# Substitutions in a nanobody against an acyl carrier protein

The target is an acyl carrier protein from Streptomycetaceae: MSTVDETQHTWSSDDPVIVRATAIVAQTLGRDAESLRPESVLADGPGADEEGLANVASLLEMELDIDGLYEDAGDWETVGDILDSVHDQTA

The starting nanobody, numbered sequentially along its chain: QVQLQESGGGLVQPGGSLRLSCAASGFTLDDSMMSWVRQAPGEGREWVSSISTGDGRTYYADSVKGRFTIARDNVKNTLYLLMDSLKSDDTAVYYCARLDLAPPPITSWGQGTQVTVSS

Predicted structure:
Amino acid sequence: MSTVDETQHTWSSDDPVIVRATAIVAQTLGRDAESLRPESVLADGPGADEEGLANVASLLEMELDIDGLYEDAGDWETVGDILDSVHDQTA
Amino acid sequence: QVQLQESGGGLVQPGGSLRLSCAASGFTLDDSMMSWVRQAPGEGREWVSSISTGDGRTYYADSVKGRFTIARDNVKNTLYLLMDSLKSDDTAVYYCARLDLAPPPITSWGQGTQVTVSS
Repeated sequence: MSTVDETQHTWSSDDPVIVRATAIVAQTLGRDAESLRPESVLADGPGADEEGLANVASLLEMELDIDGLYEDAGDWETVGDILDSVHDQTA
Repeated sequence: QVQLQESGGGLVQPGGSLRLSCAASGFTLDDSMMSWVRQAPGEGREWVSSISTGDGRTYYADSVKGRFTIARDNVKNTLYLLMDSLKSDDTAVYYCARLDLAPPPITSWGQGTQVTVSS
């Protein structure tokens, strides 16, 4: 039986920008960073309505000095989607 | 050692005002993203407001925008949440939270202060 990599992402979980982004997401949504996984569904926890995700985009752009996250925020369904957007803007 | 201690909570009538304080030690407030997060009984934690690392830009949840103000006093090393026009929905334990983004990121939380809005 082959091992399947469940992350399916182009970034490493050890990448400093991904680690920082995860921490910002956790604090903005009122969640514990250690509990967030890329597959974590945003709607299953607190704070991830349309406005909450717009706040996440704003704080990520501000703290990471990047642009372009607002356009993606409406499509985010998992934590990994947010991290993909961050990675795309910092690559 | 980083410490965060909230104070200023209490019982207040609807329409009233409170100022919460978060005394910080072990770091300088402007080196971190600082936030207020609240938790009502039986609810998840709800982000309220943040102030950015360094330049101090402020952000607010829609539920508090126009009524709450986050402020940072770097001389006293104290974070504030000024709450006006309080409603029963604002009843919660309010936590001060620090996110230091220097690698590796470090998150710190205070023990919370109770705010109760009731007539």

Every structure and every change in binding described here is a prediction, not a measurement.

## A97N

Q: What happens when the binder's A97, in CDR3, becomes asparagine?

A: A97N is predicted to impair binding. Alanine only grazes target Q27, whereas asparagine rests against it and forms a hydrogen bond. However, binder S35 loses its own bond to Q27, so the new bond may be a poor trade. The starting design remains the incumbent, the best so far.

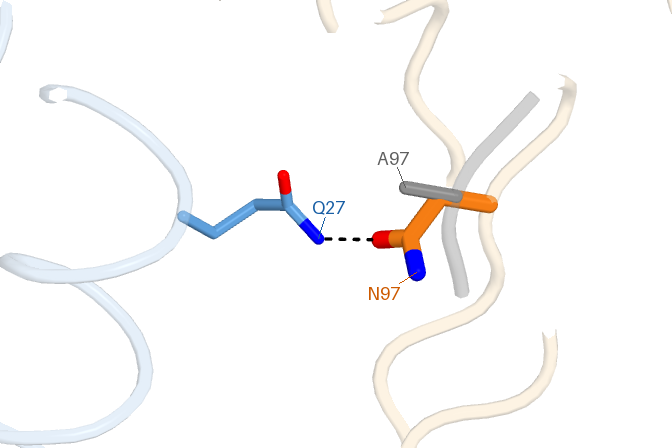
A97N beside target Q27, with the old side chain gray, the new one orange and the target blue. The close-ups each come from a single predicted structure, whose polar contacts are dashed; the text goes by what most predictions agree on, which may be fewer bonds.

## S52N

Q: How does asparagine compare with serine at position 52, in CDR2?

A: S52N is predicted to impair binding severely. Serine lies against target M62, and the mutant cannot be placed reliably on the target. The larger amide may lack room.

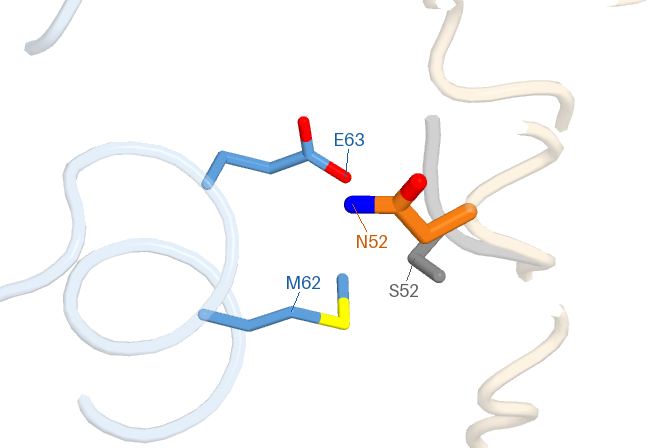
S52N laid onto the incumbent's pose, near target M62 and E63.

## L101F

Q: What does an aromatic ring do at position 101, in CDR3?

A: L101F is predicted to impair binding greatly. Leucine nestles against target R20, I24 and E63. With phenylalanine no dependable complex emerges, perhaps because the rigid ring is harder to accommodate.

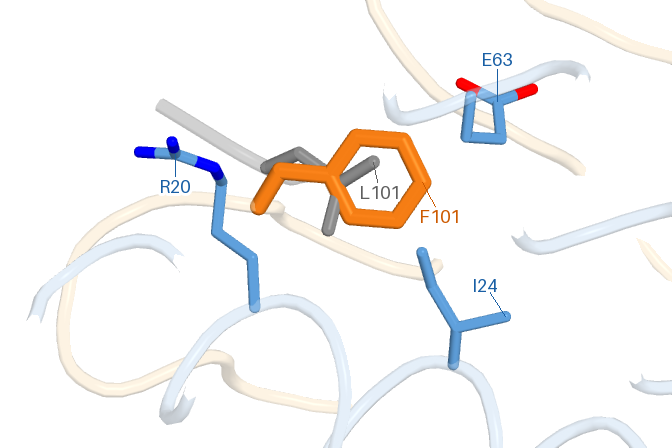
L101F overlaid on the incumbent's pose, with target R20, I24 and E63.

## L101N

Q: And if that leucine becomes a polar asparagine?

A: L101N is predicted to impair binding, though less drastically. Asparagine merely brushes target R20 and gives up I24 and E63, probably sacrificing nonpolar contact without gaining a hydrogen bond.

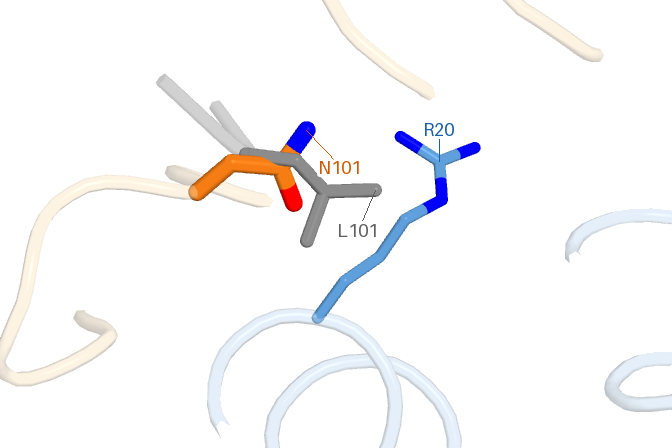
L101N near target R20, with the old binder laid onto the new pose.

## R98L

Q: What follows from exchanging the charged R98 of CDR3 for leucine?

A: The substitution is predicted to impair binding. Either side chain only skims target Q27, but elsewhere binder D31 gains a salt bridge to target R20 while binder T53 loses its hydrogen bonding to target E63. That loss appears to outweigh the gain.

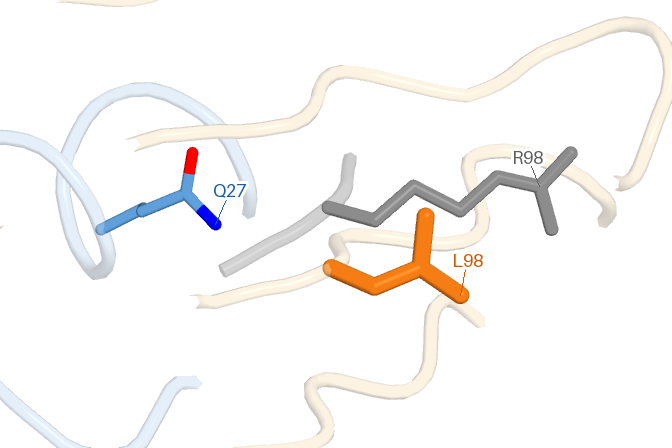
R98L beside target Q27.

## M33F

Q: How does phenylalanine fare in place of M33, in CDR1?

A: M33F is predicted to impair binding sharply. Methionine fits against target Q27 and E63, while the mutant has no trustworthy placement. A ring may be unable to follow the contour that a flexible chain can.

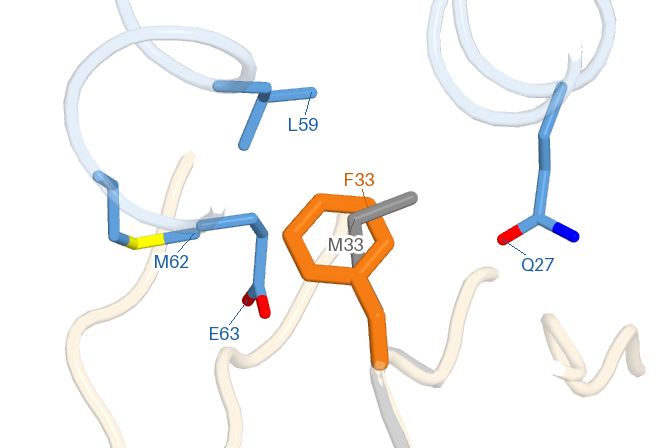
M33F laid onto the incumbent's pose, among target Q27, L59, M62 and E63.

## T53S + D55G + L101F

Q: What if two smaller CDR2 residues accompany phenylalanine at 101?

A: Together they are predicted to impair binding severely. In the incumbent, T53 hydrogen-bonds to target E63 and D55 has no lasting target contact. The mutant's placement is uncertain. L101F does similar damage alone, so the other substitutions cannot be judged.

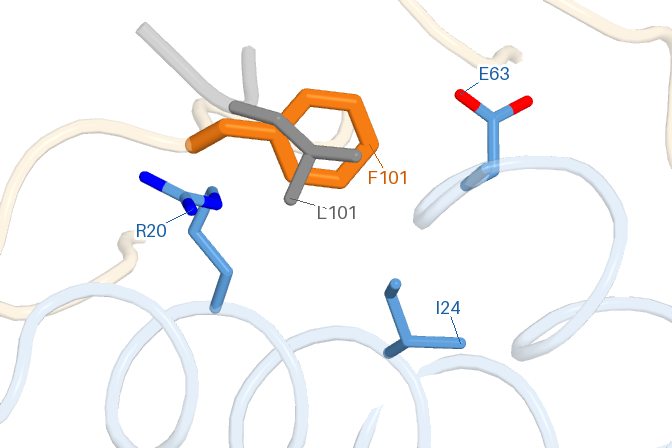
L101F from the combined mutant, overlaid on the incumbent's pose with target R20, I24 and E63.

## M33V + S35L + R98Y

Q: What comes of branched side chains in CDR1 plus a tyrosine in CDR3?

A: This mutant is predicted to impair binding greatly. All three original residues border target Q27, and no convincing complex remains. Leucine cannot supply the side-chain hydrogen bond of binder S35, which is one possible cause among several.

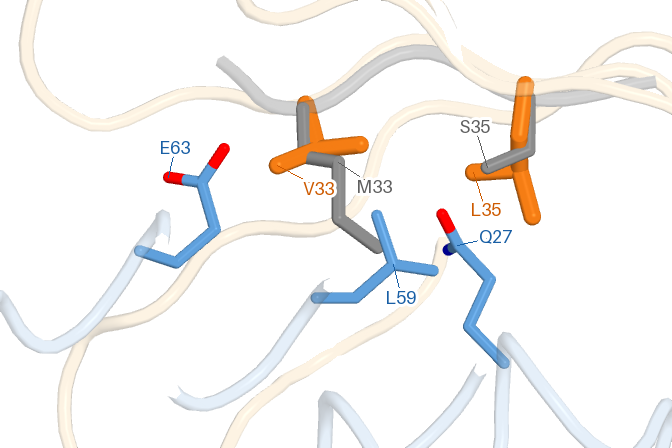
M33V + S35L laid onto the incumbent's pose, near target Q27, L59 and E63.

## P105V

Q: What is the effect of valine in place of P105, in CDR3?

A: P105V is predicted to improve binding, and the mutant becomes the incumbent. Proline contacts target V19, R20 and A23, while valine keeps only V19 and R20, so the contacts do not explain the gain. Removing proline's backbone constraint may let the loop settle more comfortably.

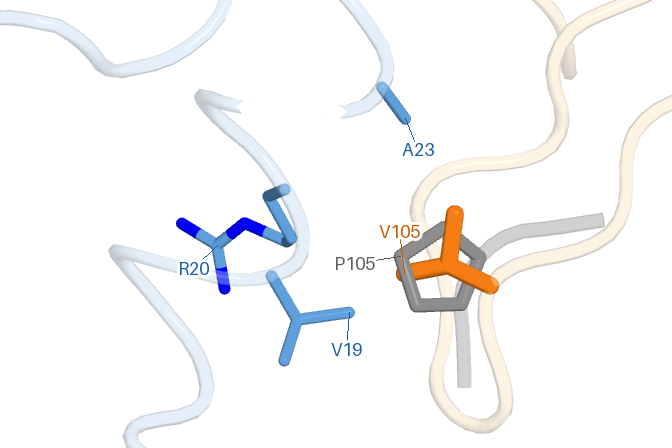
P105V beside target V19, R20 and A23.

## S52D

Q: How does the new incumbent respond to aspartate at position 52?

A: S52D is predicted to impair binding severely. Serine now lightly touches target M62 and E63, and the mutant has no reliable placement. Repulsion from E63 could contribute, but neutral asparagine also fails, which suggests size as the shared problem.

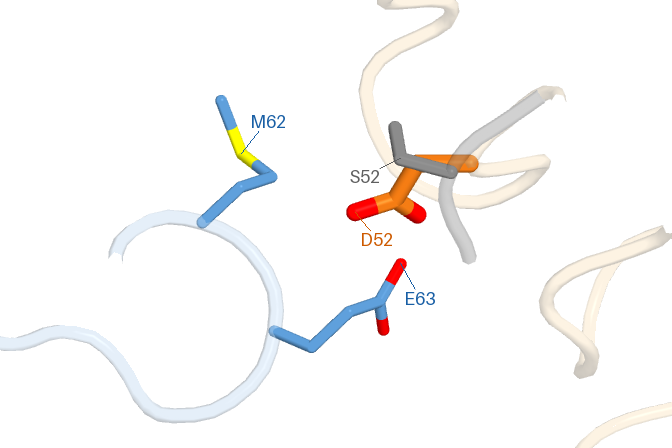
S52D overlaid on the incumbent's pose, with target M62 and E63.

## Y59R

Q: What happens when Y59 of CDR2 becomes arginine?

A: Y59R is predicted to improve binding and joins P105V in the incumbent. Tyrosine leans on target S58 and L59. Arginine hydrogen-bonds to S58 and lies along target L59 and M62, while binder R57 gains a hydrogen bond to the M62 backbone. A long nonpolar stem with a polar tip seems to suit this mixed helical surface.

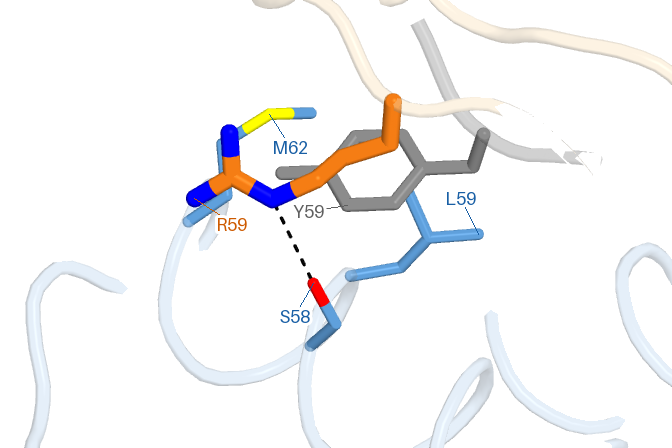
Y59R beside target S58, L59 and M62.

## M33Q

Q: How does glutamine, similar in length to methionine, perform at position 33?

A: M33Q is predicted to impair binding greatly. Methionine rests on target E63, but glutamine yields no dependable complex. Length and flexibility alone are apparently insufficient, and methionine's nonpolar character may matter too.

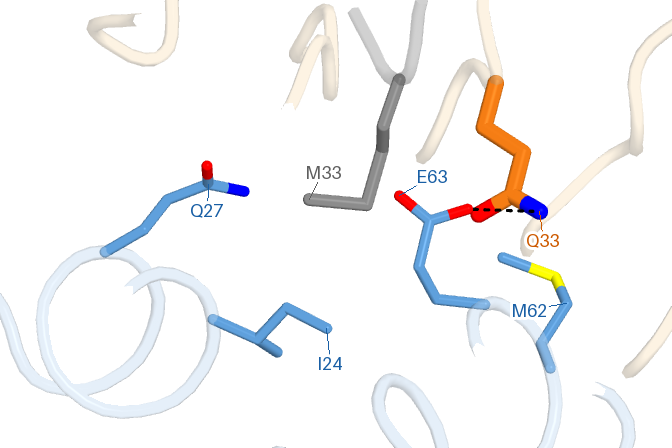
M33Q among target I24, Q27, M62 and E63.

## M34N + L101A + I106T

Q: What if three hydrophobic residues across CDR1 and CDR3 become smaller or more polar?

A: The combination is predicted to improve binding, and all three substitutions enter the incumbent. Positions 34 and 106 make no persistent target contact before or after. L101 contacts target R20 and E63, with a backbone hydrogen bond to R20, whereas alanine only grazes them. Meanwhile, binder framework residue V37 comes to rest on target Q27. The binder may seat itself better, but no single substitution can take the credit.

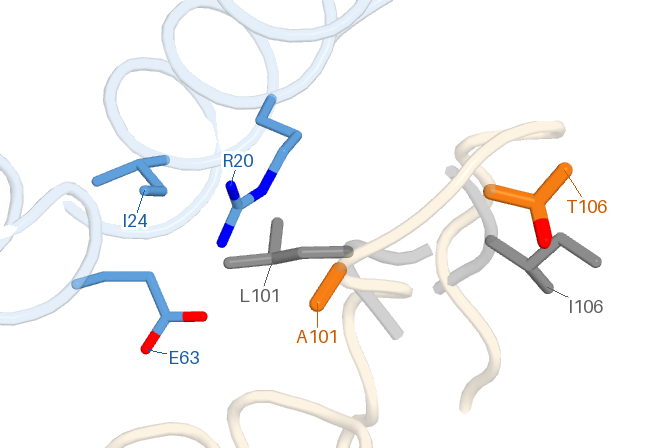
L101A + I106T with target R20, I24 and E63.

## M33H

Q: What does histidine do at position 33?

A: M33H is predicted to impair binding sharply. Methionine still meets target E63 in the incumbent, while the mutant cannot be positioned with confidence. A polar, rigid ring is probably a poor stand-in for a pliable, nonpolar chain.

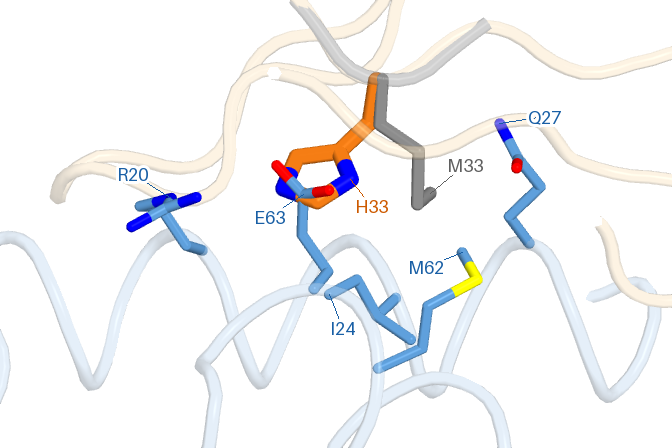
M33H laid onto the incumbent's pose, among target R20, I24, Q27, M62 and E63.

## A101F

Q: With CDR3 now altered, how does phenylalanine compare with alanine at 101?

A: A101F is predicted to impair binding. The ring does press against target R20, I24 and E63. Yet binder V37 loses contact with target Q27, binder P103 with target P16, and binder V105 with target R20. Local bulk seems to cost fit elsewhere.

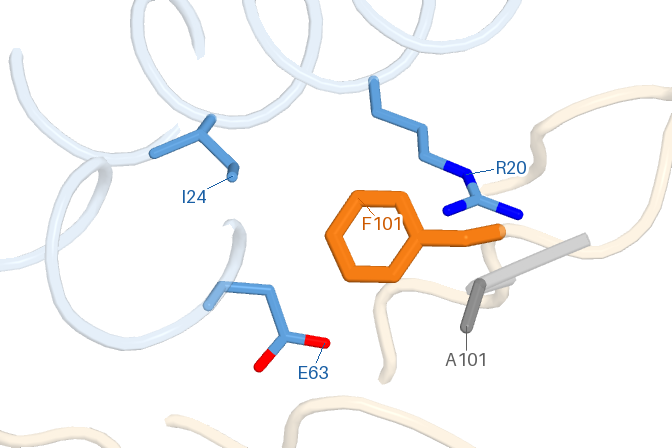
A101F beside target R20, I24 and E63.

## M33A

Q: What results from trimming M33 to alanine?

A: The trim is predicted to impair binding severely. No credible complex emerges, and a methyl group presumably cannot fill the space that methionine occupies against target E63.

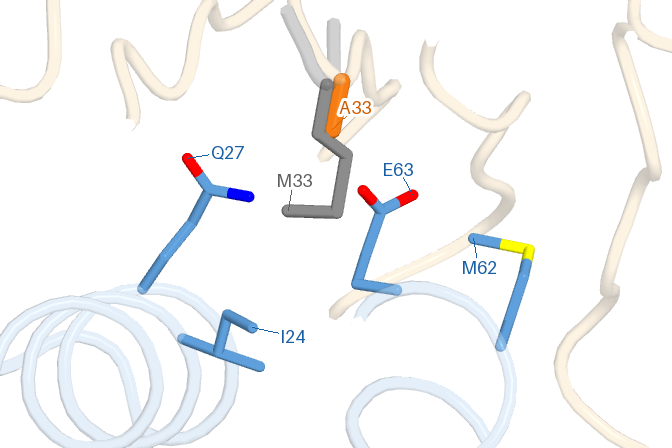
M33A among target I24, Q27, M62 and E63.

## R59Y + A101F + V105P

Q: What if positions 59 and 105 regain their starting residues while 101 becomes phenylalanine?

A: This set is predicted to impair binding greatly. Tyrosine keeps target L59 and M62 but lacks the hydrogen bond to S58. Phenylalanine meets target R20, A23 and I24, and proline meets target V19, A23 and A33. The binder shifts: its R45 switches its hydrogen bond from the backbone of target R31 to that of G30, and its V37 and S52 lose their packing. These effects cannot be assigned to one substitution.

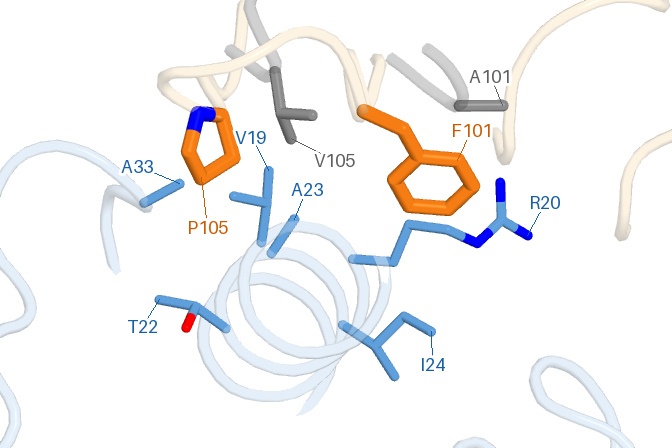
A101F + V105P with target V19, R20, T22, A23, I24 and A33, the old binder laid onto the new pose.

## V105P

Q: What does proline at 105 do on its own?

A: Alone, V105P is predicted to impair binding severely. Both residues contact target V19 and R20, and binder M33 even gains contact with target M62, so the contacts offer no explanation. The result agrees with P105V and may again reflect backbone geometry.

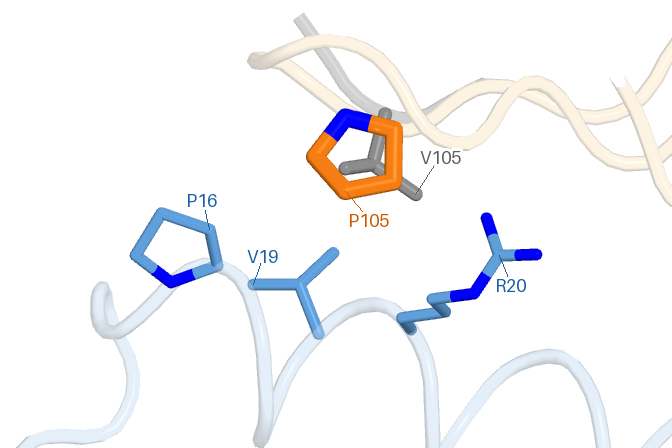
V105P beside target P16, V19 and R20.

## S35K

Q: How does lysine fare in place of S35, in CDR1?

A: S35K is predicted to impair binding greatly. Serine hydrogen-bonds to target Q27, and the mutant has no reliable placement. A long, charged chain probably cannot fit where the small hydroxyl sits.

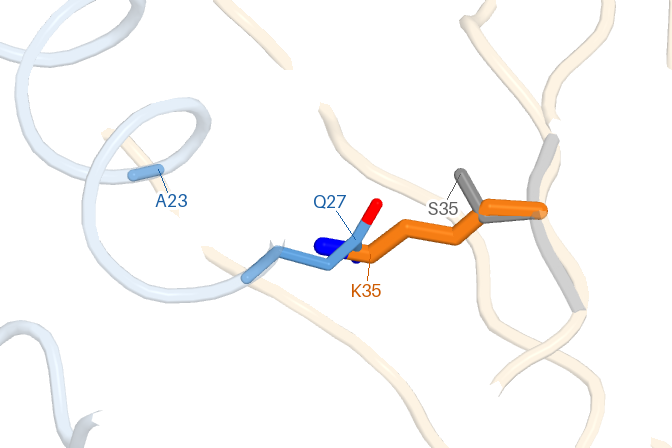
S35K overlaid on the incumbent's pose, near target A23 and Q27.

## What this target wants from a binder

The best design carries M34N + Y59R + L101A + P105V + I106T and is predicted to improve binding greatly over the start: QVQLQESGGGLVQPGGSLRLSCAASGFTLDDSMNSWVRQAPGEGREWVSSISTGDGRTRYADSVKGRFTIARDNVKNTLYLLMDSLKSDDTAVYYCARLDAAPPVTTSWGQGTQVTVSS

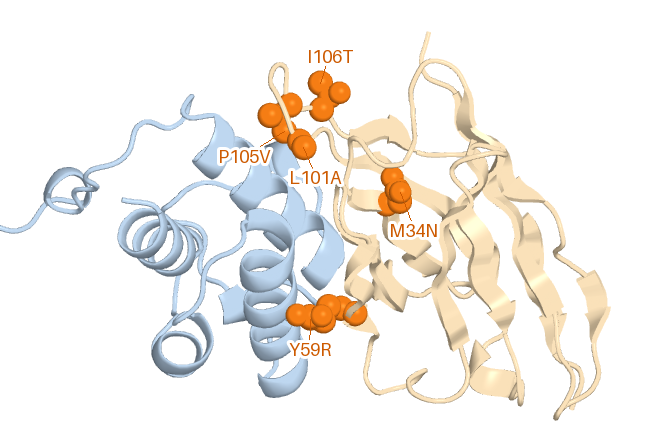
The final complex, with the target pale blue, the binder pale orange and side chains that differ from the start as orange spheres.

Around target Q27, the predictions favor a small hydrogen-bonding serine at binder position 35, with V37 alongside. Around target M62 and E63, they favor a binder with methionine at 33, compact serine at 52 and the hydrogen bonding of T53 intact. Arginine suits position 59, where it reaches target S58. In CDR3, valine is preferred to proline at 105, against target V19 and R20, and alanine serves at 101, at least together with N34 and T106.

Other modelled contacts go untested by substitution. Binder W47 covers target T28, N55 and L59, and binder L99 lies on target A23 and I24. Binder R45 and R57 form salt bridges with target D32 and D65, respectively.

The predictions argue against replacing binder M33, enlarging positions 35 or 52, and putting phenylalanine or asparagine at 101. They also disfavor A97N and R98L, where a new contact arrives at the expense of existing hydrogen bonding.